Mutating a minibinder against a hexapeptide repeat protein

The target is a transferase family hexapeptide repeat protein from Solirubrobacter, possibly a single domain of it.

Target sequence: MFNRRRVSKGPEARVHPTARIEVARGARVVLGRGAVLGPDARISALGGTVKVGAGARLGERVIVVSHAGVEIGEGALIGDWSAIEGAAPTFADPERPIAEQPQTRALVRIGAGATVGVHAVIGAGATIPAGASVAPYAVVRDATSRS

Starting minibinder, 94 residues: MSKWRRYKGILVEEYPNGIVYIPIAAKSEKEKENLKKLKEELIELAKKGLNITIMEEEGVVLVRIGYSPEEGLSEEEKEKGLKEVSKLVEKYMQ

Co-folded model of the target and the binder:
Amino acid sequence: MFNRRRVSKGPEARVHPTARIEVARGARVVLGRGAVLGPDARISALGGTVKVGAGARLGERVIVVSHAGVEIGEGALIGDWSAIEGAAPTFADPERPIAEQPQTRALVRIGAGATVGVHAVIGAGATIPAGASVAPYAVVRDATSRS
Amino acid sequence: MSKWRRYKGILVEEYPNGIVYIPIAAKSEKEKENLKKLKEELIELAKKGLNITIMEEEGVVLVRIGYSPEEGLSEEEKEKGLKEVSKLVEKYMQ
């Protein structure tokens, strides 16, 4: 259920009964007017603010994990099974365990009216321009990030 | 704590909640072409409902068995993912 102190829900926002919102100490979730979280969607605000803009829609089983903030713009459509992951594993050295490699933690910003296809991964530090389309199964990462 | 082990000759990193990561790297230009084909086939498995997430960066394809690092897997889902992914890795990379 919600931690009401740290979740702000705008008018007509709809959170499917099977969706879950988890908010750690110091983090916050803001759902704008008419924002929709679909079945089994999950928001884990572990740090920073997760902001879901007015009219934005998270599809079925969309996972949002924030460590430094996630901003989903007004009217953005996040396709089913997509992940918005504010911490990304570094895996440039495939001969070392991922647990032994650094993680990137950075704001993820998805612009207003953007459409993210199904099964996409939007990683830490990524910025999706307003109105842009992300293909299904695409992985979008901060282009300046080097491991 | 994660554990590294081999599954049918493929190095995998398993987490206590059942999530598995499988890093697959190309070590030559020929392997880069095969890695691209492997990625394409992994995407087709995901489209058919296999519980995997495919990520790519700089000549490495990282397959996560599981949709979320925060939500674990049953042993059945884990074994199904390992079996199906290992078949494709063997086909293209070994």

The target's site spans strands bearing Arg42, Ile63, Val65 and Glu85, loops bearing Phe91, Pro97, Tyr137 and Arg141, and a helical stretch with Ile98 and Ala99. All structures and binding effects here are computed; none is measured.

Each step mutates the parent, the best binder so far, and only improvements are carried forward. The starting design has no reliable placement on the target, so its contacts are unknown.

Step 1. How do E56S, in strand 4, and E70Y, in a loop, change affinity for the target?

Result: They probably leave it about unchanged. The binder's placement stays uncertain.

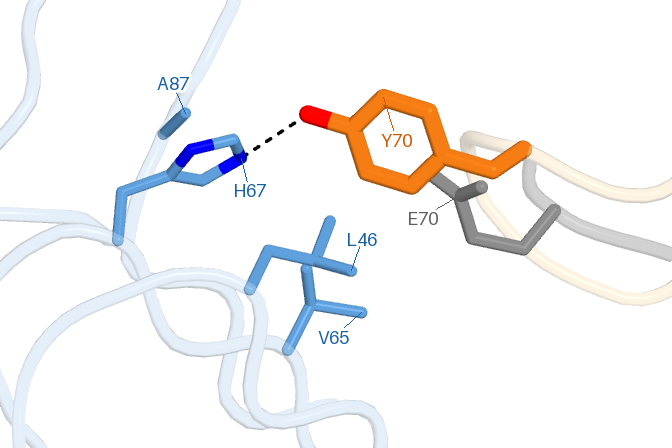
E70Y near target Val65 and His67, with the old side chain gray, the new one orange and target residues blue. These views use one predicted model apiece and draw its polar contacts as dashes; some don't hold up in repeat predictions, and the text doesn't count them.

Step 2. Will the target be bound less tightly after W4E in strand 1 and E57H in strand 4?

Result: No, about equally tightly, by prediction. No clear binding arrangement emerges.

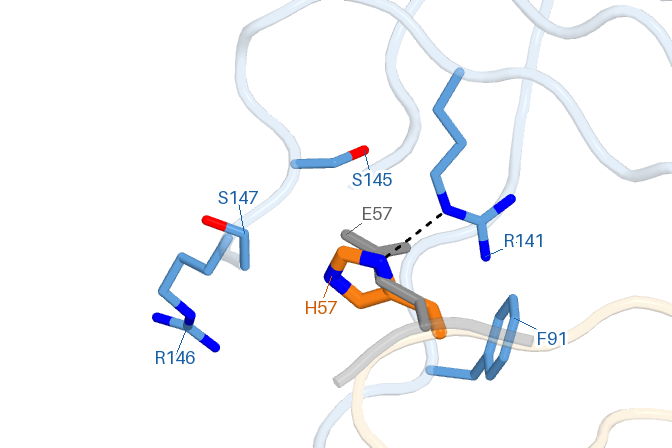
E57H near target Phe91, Arg141 and Arg146.

Step 3. Suppose strand 2 carried Y15N and a loop carried P69Y. Would this be a poorer binder?

Result: No, it is predicted to be about as good. Tyr69 lies against target Val65, His67, Glu85 and Ala87, without evident benefit.

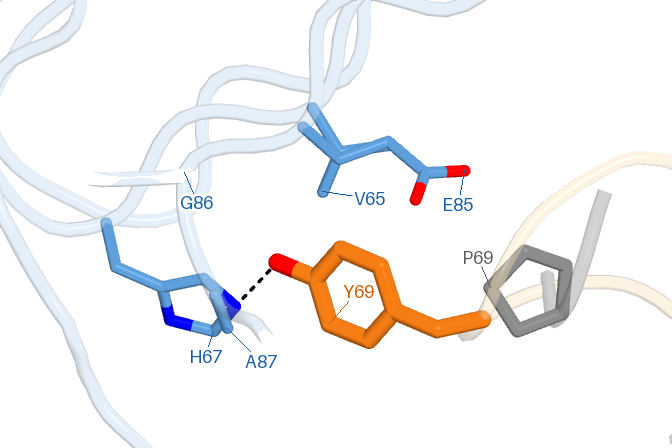
P69Y near target Val65, His67 and Glu85.

Step 4. How does the loop mutation E71F change affinity?

Result: Probably very little. Where the new ring sits is unresolved.

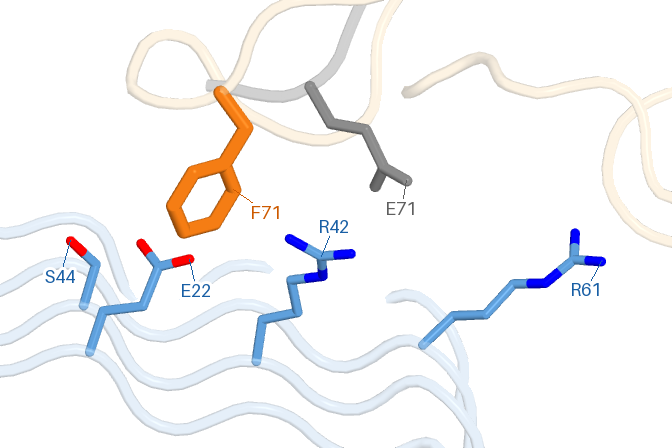
E71F near target Arg42 and Arg61.

Step 5. Will the target be bound less tightly after the loop mutation E70L?

Result: No, tighter binding is predicted, and this becomes the parent. The binder now has a defined placement, with Leu70 against target Arg42, Ile63 and Val65. Leucine plausibly suits this largely nonpolar patch better than charged glutamate or the bulkier tyrosine of step 1.

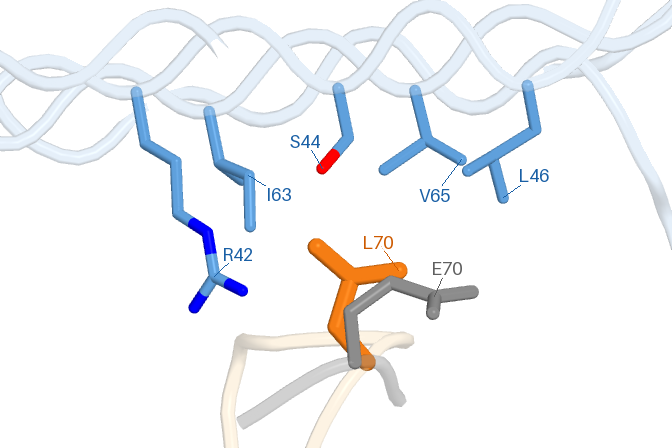
E70L near target Arg42, Ile63 and Val65.

Step 6. Binder Leu62, in strand 5, rests on target Phe91 and Ile98. Would L62H make a poorer binder?

Result: Yes, a far poorer one in the prediction. The placement becomes unreliable, perhaps because polar histidine is costly to bury between hydrophobic side chains.

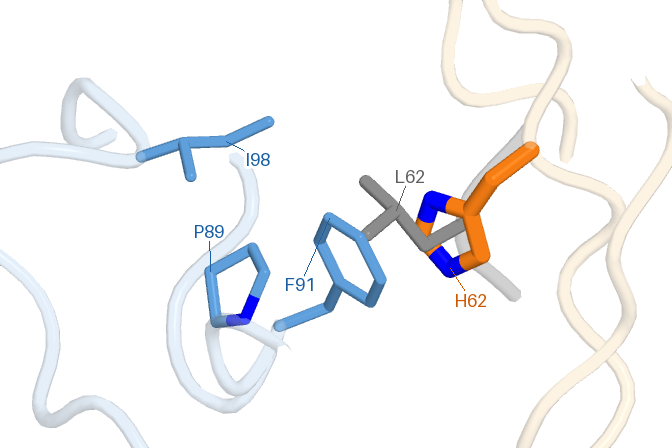
L62H near target Pro89, Phe91 and Ile98.

Step 7. Binder Glu13, in strand 2, touches target Pro97 and Ile98 and hydrogen-bonds to the backbone of Ile98 and Ala99. How does E13F change affinity?

Result: It probably lowers it. The binder no longer settles clearly, likely because phenylalanine cannot accept those hydrogen bonds.

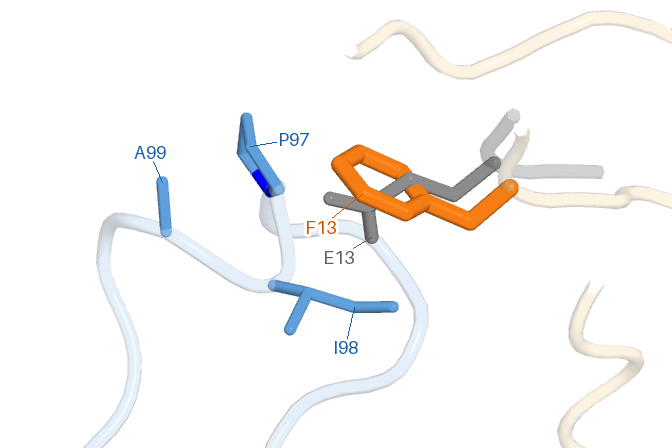
E13F near target Pro97, Ile98 and Ala99.

Step 8. Binder Glu13 holds that backbone, Val60 in strand 5 touches target Phe91 and Pro94, and loop residue Tyr67 touches target Ile63 and hydrogen-bonds to Arg61. Will binding be less tight after E13L, V60I and Y67K?

Result: Yes, it is expected to be much less tight, with no dependable placement. Losing glutamate's hydrogen bonds may contribute, as may lysine approaching target Arg61, but the effects cannot be separated.

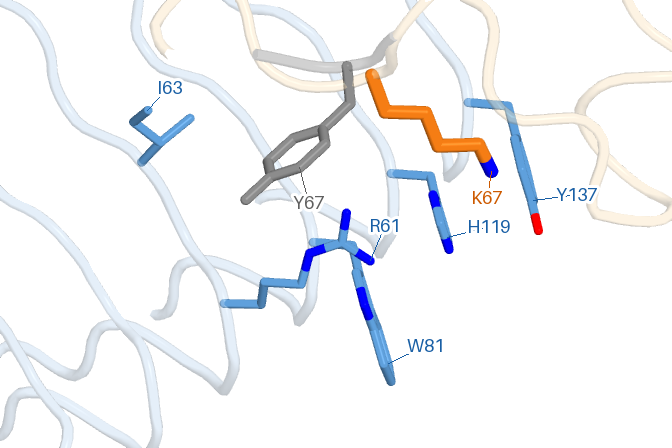
Y67K, laid onto the parent's pose, near target Arg61, Ile63 and Trp81.

Step 9. Binder Tyr15 touches target Ala99 and hydrogen-bonds to its backbone. Suppose Y15F were present. Would the binder be poorer?

Result: No, about as good, as modelled. Phe15 contacts target Ile98 and Ala99, suggesting that the hydroxyl is dispensable.

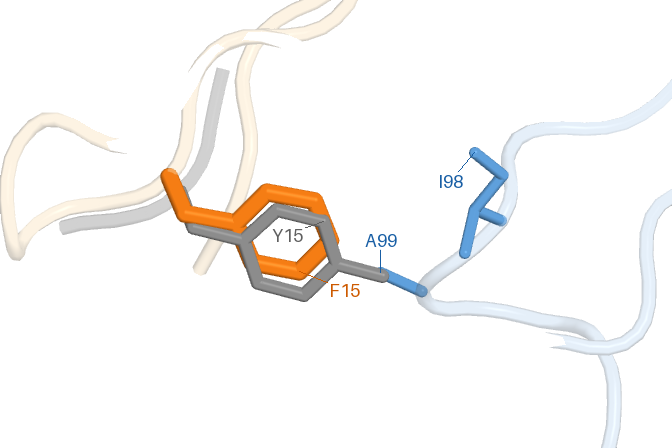
Y15F near target Ile98 and Ala99.

Step 10. Binder Val60 meets target Phe91 and Pro94, while Tyr67 meets target Arg61 and Ile63. How do V60F and Y67E change affinity?

Result: They probably lower it, and the placement turns uncertain. Phenylalanine may crowd the target loop, or the tyrosine's packing may be missed.

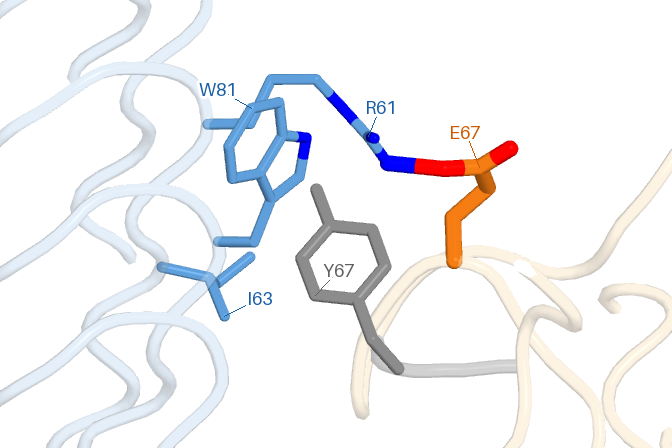
Y67E near target Arg61, Ile63 and Trp81.

Step 11. Binder Trp4 lies along target Glu95, Arg96 and Pro97, and Leu70 on target Arg42, Ile63 and Val65. Will binding be less tight after W4R and L70F?

Result: No, it is computed to be about equally tight. Arg4 touches target Pro97 and hydrogen-bonds to the backbone of Glu95, while Phe70 keeps only target Val65. Binder Glu71 gains a salt bridge to target Arg61, but Tyr67 and Pro69 leave target Ile63. Gains and losses may cancel.

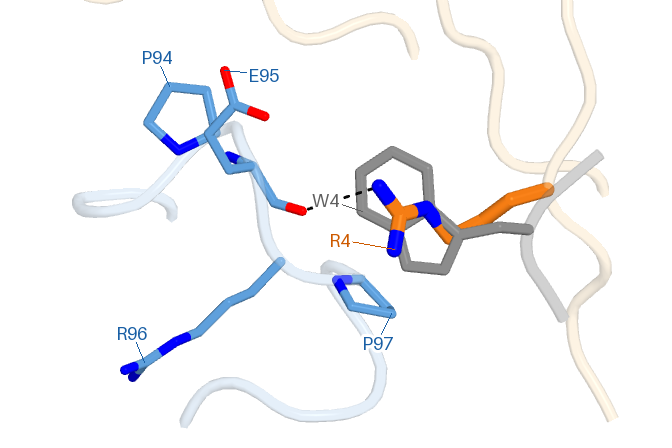
W4R near target Glu95, Arg96 and Pro97.

Step 12. Binder Glu13 bonds to the backbone of target Ile98 and Ala99, and Lys47 in helix 1 touches target Tyr137. Would E13R with K47Y make a poorer binder?

Result: Yes, a far poorer one is predicted, without a reliable placement. Arginine cannot replace glutamate as a hydrogen-bond acceptor, a likely cause, though K47Y may contribute.

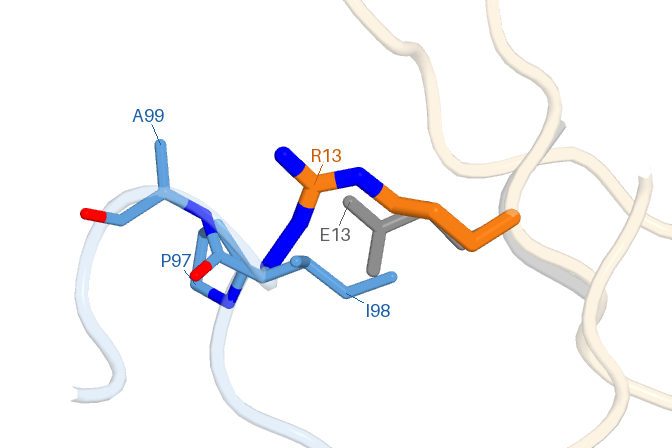
E13R near target Pro97, Ile98 and Ala99.

Step 13. Binder Trp4 lies along target Glu95 to Pro97, while loop residue Glu58 makes no lasting contact. How do W4R and E58N change affinity?

Result: They probably raise it, and both join the parent. Arg4 again bonds to target Glu95's backbone, and Asn58 has no consistent partner. Binder Met55 gains target Pro89 and Arg141, Ser68 replaces Tyr67 and Pro69 against target Ile63, and Glu71 loses its salt bridge to target Arg42. The gain may reflect this resettling or the altered charge; neither mutation is tested alone.

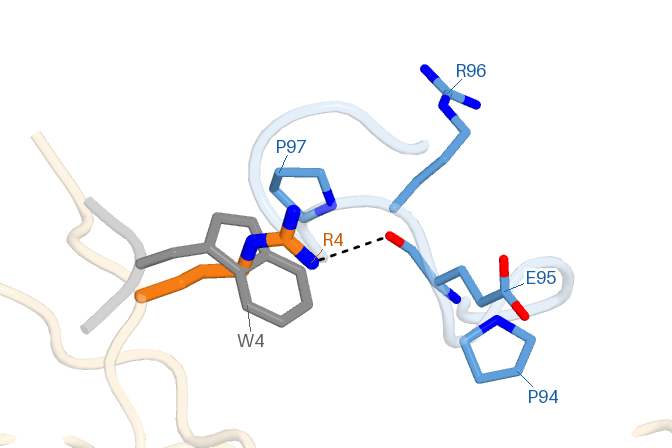
W4R near target Pro94, Glu95 and Pro97.

Step 14. Binder Lys47 touches target Tyr137, and Leu70 now touches target Val65. Will binding be less tight after K47F and L70M?

Result: Yes, weaker binding is predicted. Met70 keeps target Val65, but Phe47 only grazes target Tyr137, and binder Tyr67 leaves target Trp81. The ring may fit less well than lysine, or flexible methionine less well than leucine.

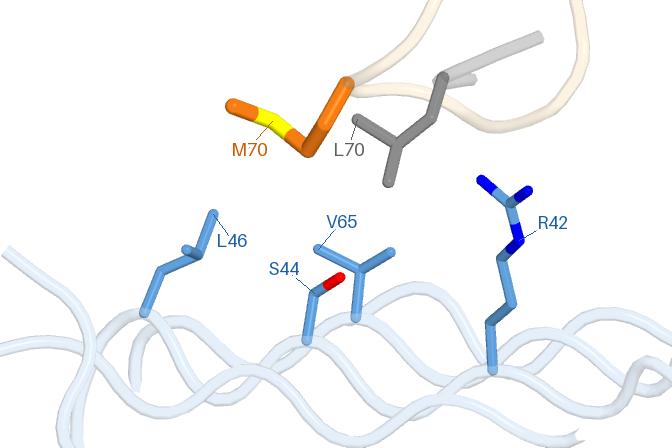
L70M near target Arg42, Leu46 and Val65.

Step 15. Binder Tyr15 bonds to target Ala99's backbone, while Ile43 in helix 1 has no regular contact. Suppose Y15L and I43L were present. Would the binder be poorer?

Result: No, a better one is predicted, and it becomes the parent. Leu15 makes no persistent contact, Leu43 just brushes target Tyr137, and binder Tyr67 loses target Trp81. These contacts do not explain the gain.

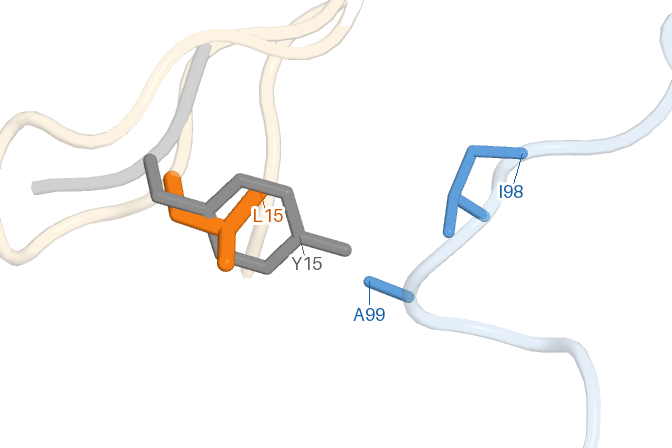
Y15L near target Ile98 and Ala99.

Step 16. Binder Glu57 touches target Phe91 and forms a salt bridge with Arg141, while Pro69 rests on target Glu85. How do E57Y and P69S change affinity?

Result: They probably lower it greatly. Tyr57 touches the same partners without the charge pairing, Ser69 adds a backbone hydrogen bond to target Glu85, and binder Met55 loses target Pro89 and Phe91. The missing salt bridge or a floppier loop could be responsible.

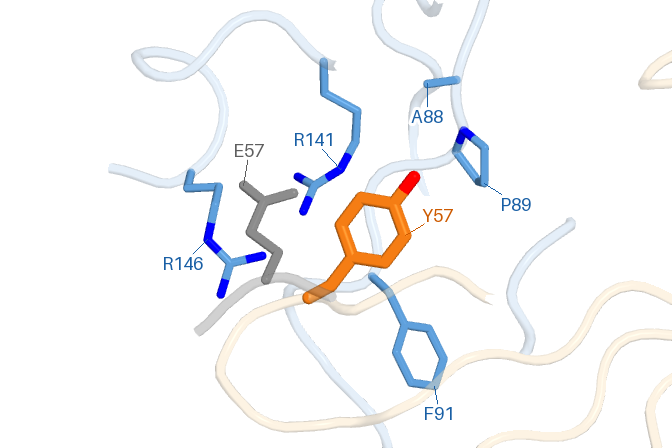
E57Y near target Phe91, Arg141 and Arg146.

Step 17. Binder Ile54 in strand 4 grazes target Val139, and Ile65 in strand 5 has no stable contact. Will binding be less tight after I54V and I65L?

Result: No, about the same affinity is expected. Contacts shift elsewhere, but both positions remain marginal to the interface, which may explain their tolerance.

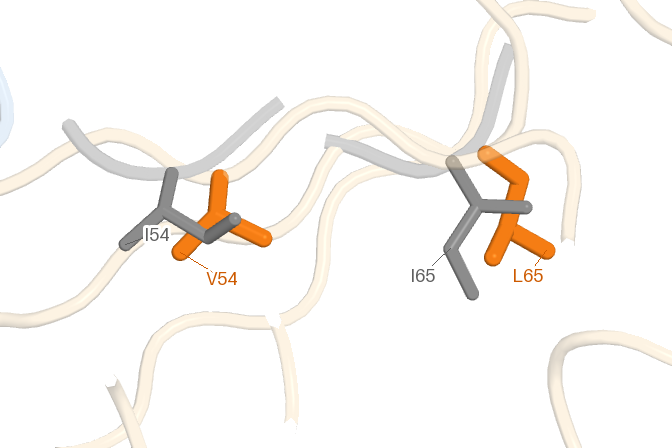
I54V and I65L, with no target residue close enough to draw.

Step 18. Binder Leu62 contacts target Pro89, Phe91 and Ile98, whereas Ile22 in strand 3 and Ile65 lack lasting contacts. Would I22V, L62A and I65L make a poorer binder?

Result: No, a better one, by prediction, and all three are kept. Ala62 retains only target Phe91. Binder Leu15 now reaches target Ala99, and binder Leu43 and Ala46 settle on target Tyr137, although Arg4's hydrogen bond and some packing by binder Pro23 and Met55 are lost. Smaller side chains may let the binder reseat, but no single mutation can be credited.

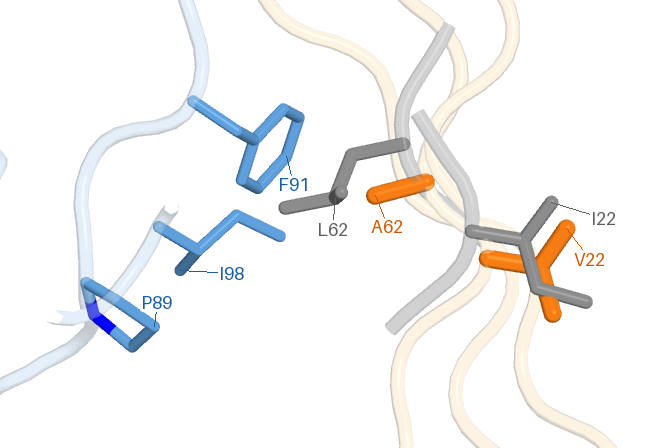
L62A and I22V, shown with target Pro89, Phe91 and Ile98.

The best design comes from step 18 and carries W4R, Y15L, I22V, I43L, E58N, L62A, I65L and E70L. It is predicted to bind far better than the start, through a confidently modelled interface.

Final sequence: MSKRRRYKGILVEELPNGIVYVPIAAKSEKEKENLKKLKEELLELAKKGLNITIMEENGVVAVRLGYSPLEGLSEEEKEKGLKEVSKLVEKYMQ

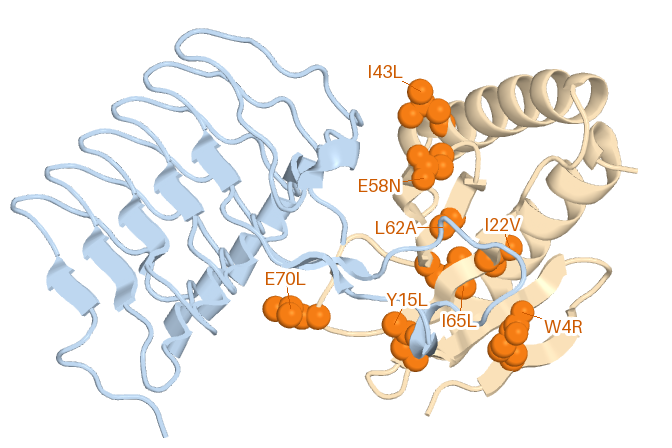
The final complex, with the target pale blue, the binder pale orange and mutated side chains as orange spheres.

The predictions favor leucine at binder position 70, against target Arg42, Ser44, Ile63 and Val65, and modest nonpolar side chains at 60 and 62, against target Phe91. They favor keeping glutamate at 13 for the backbone of target Ile98 and Ala99. Less certainly, since these positions change only in combinations, they favor glutamate at 57 for target Arg141 and Arg146, tyrosine at 67 for target Trp81, proline at 69 for target Ile63 and Glu85, and leucine at 43 with lysine at 47 for target Tyr137. They argue against replacing binder Glu13 or placing histidine at 62 and, more tentatively, against enlarging position 60 or exchanging the charge at 57 for an aromatic ring.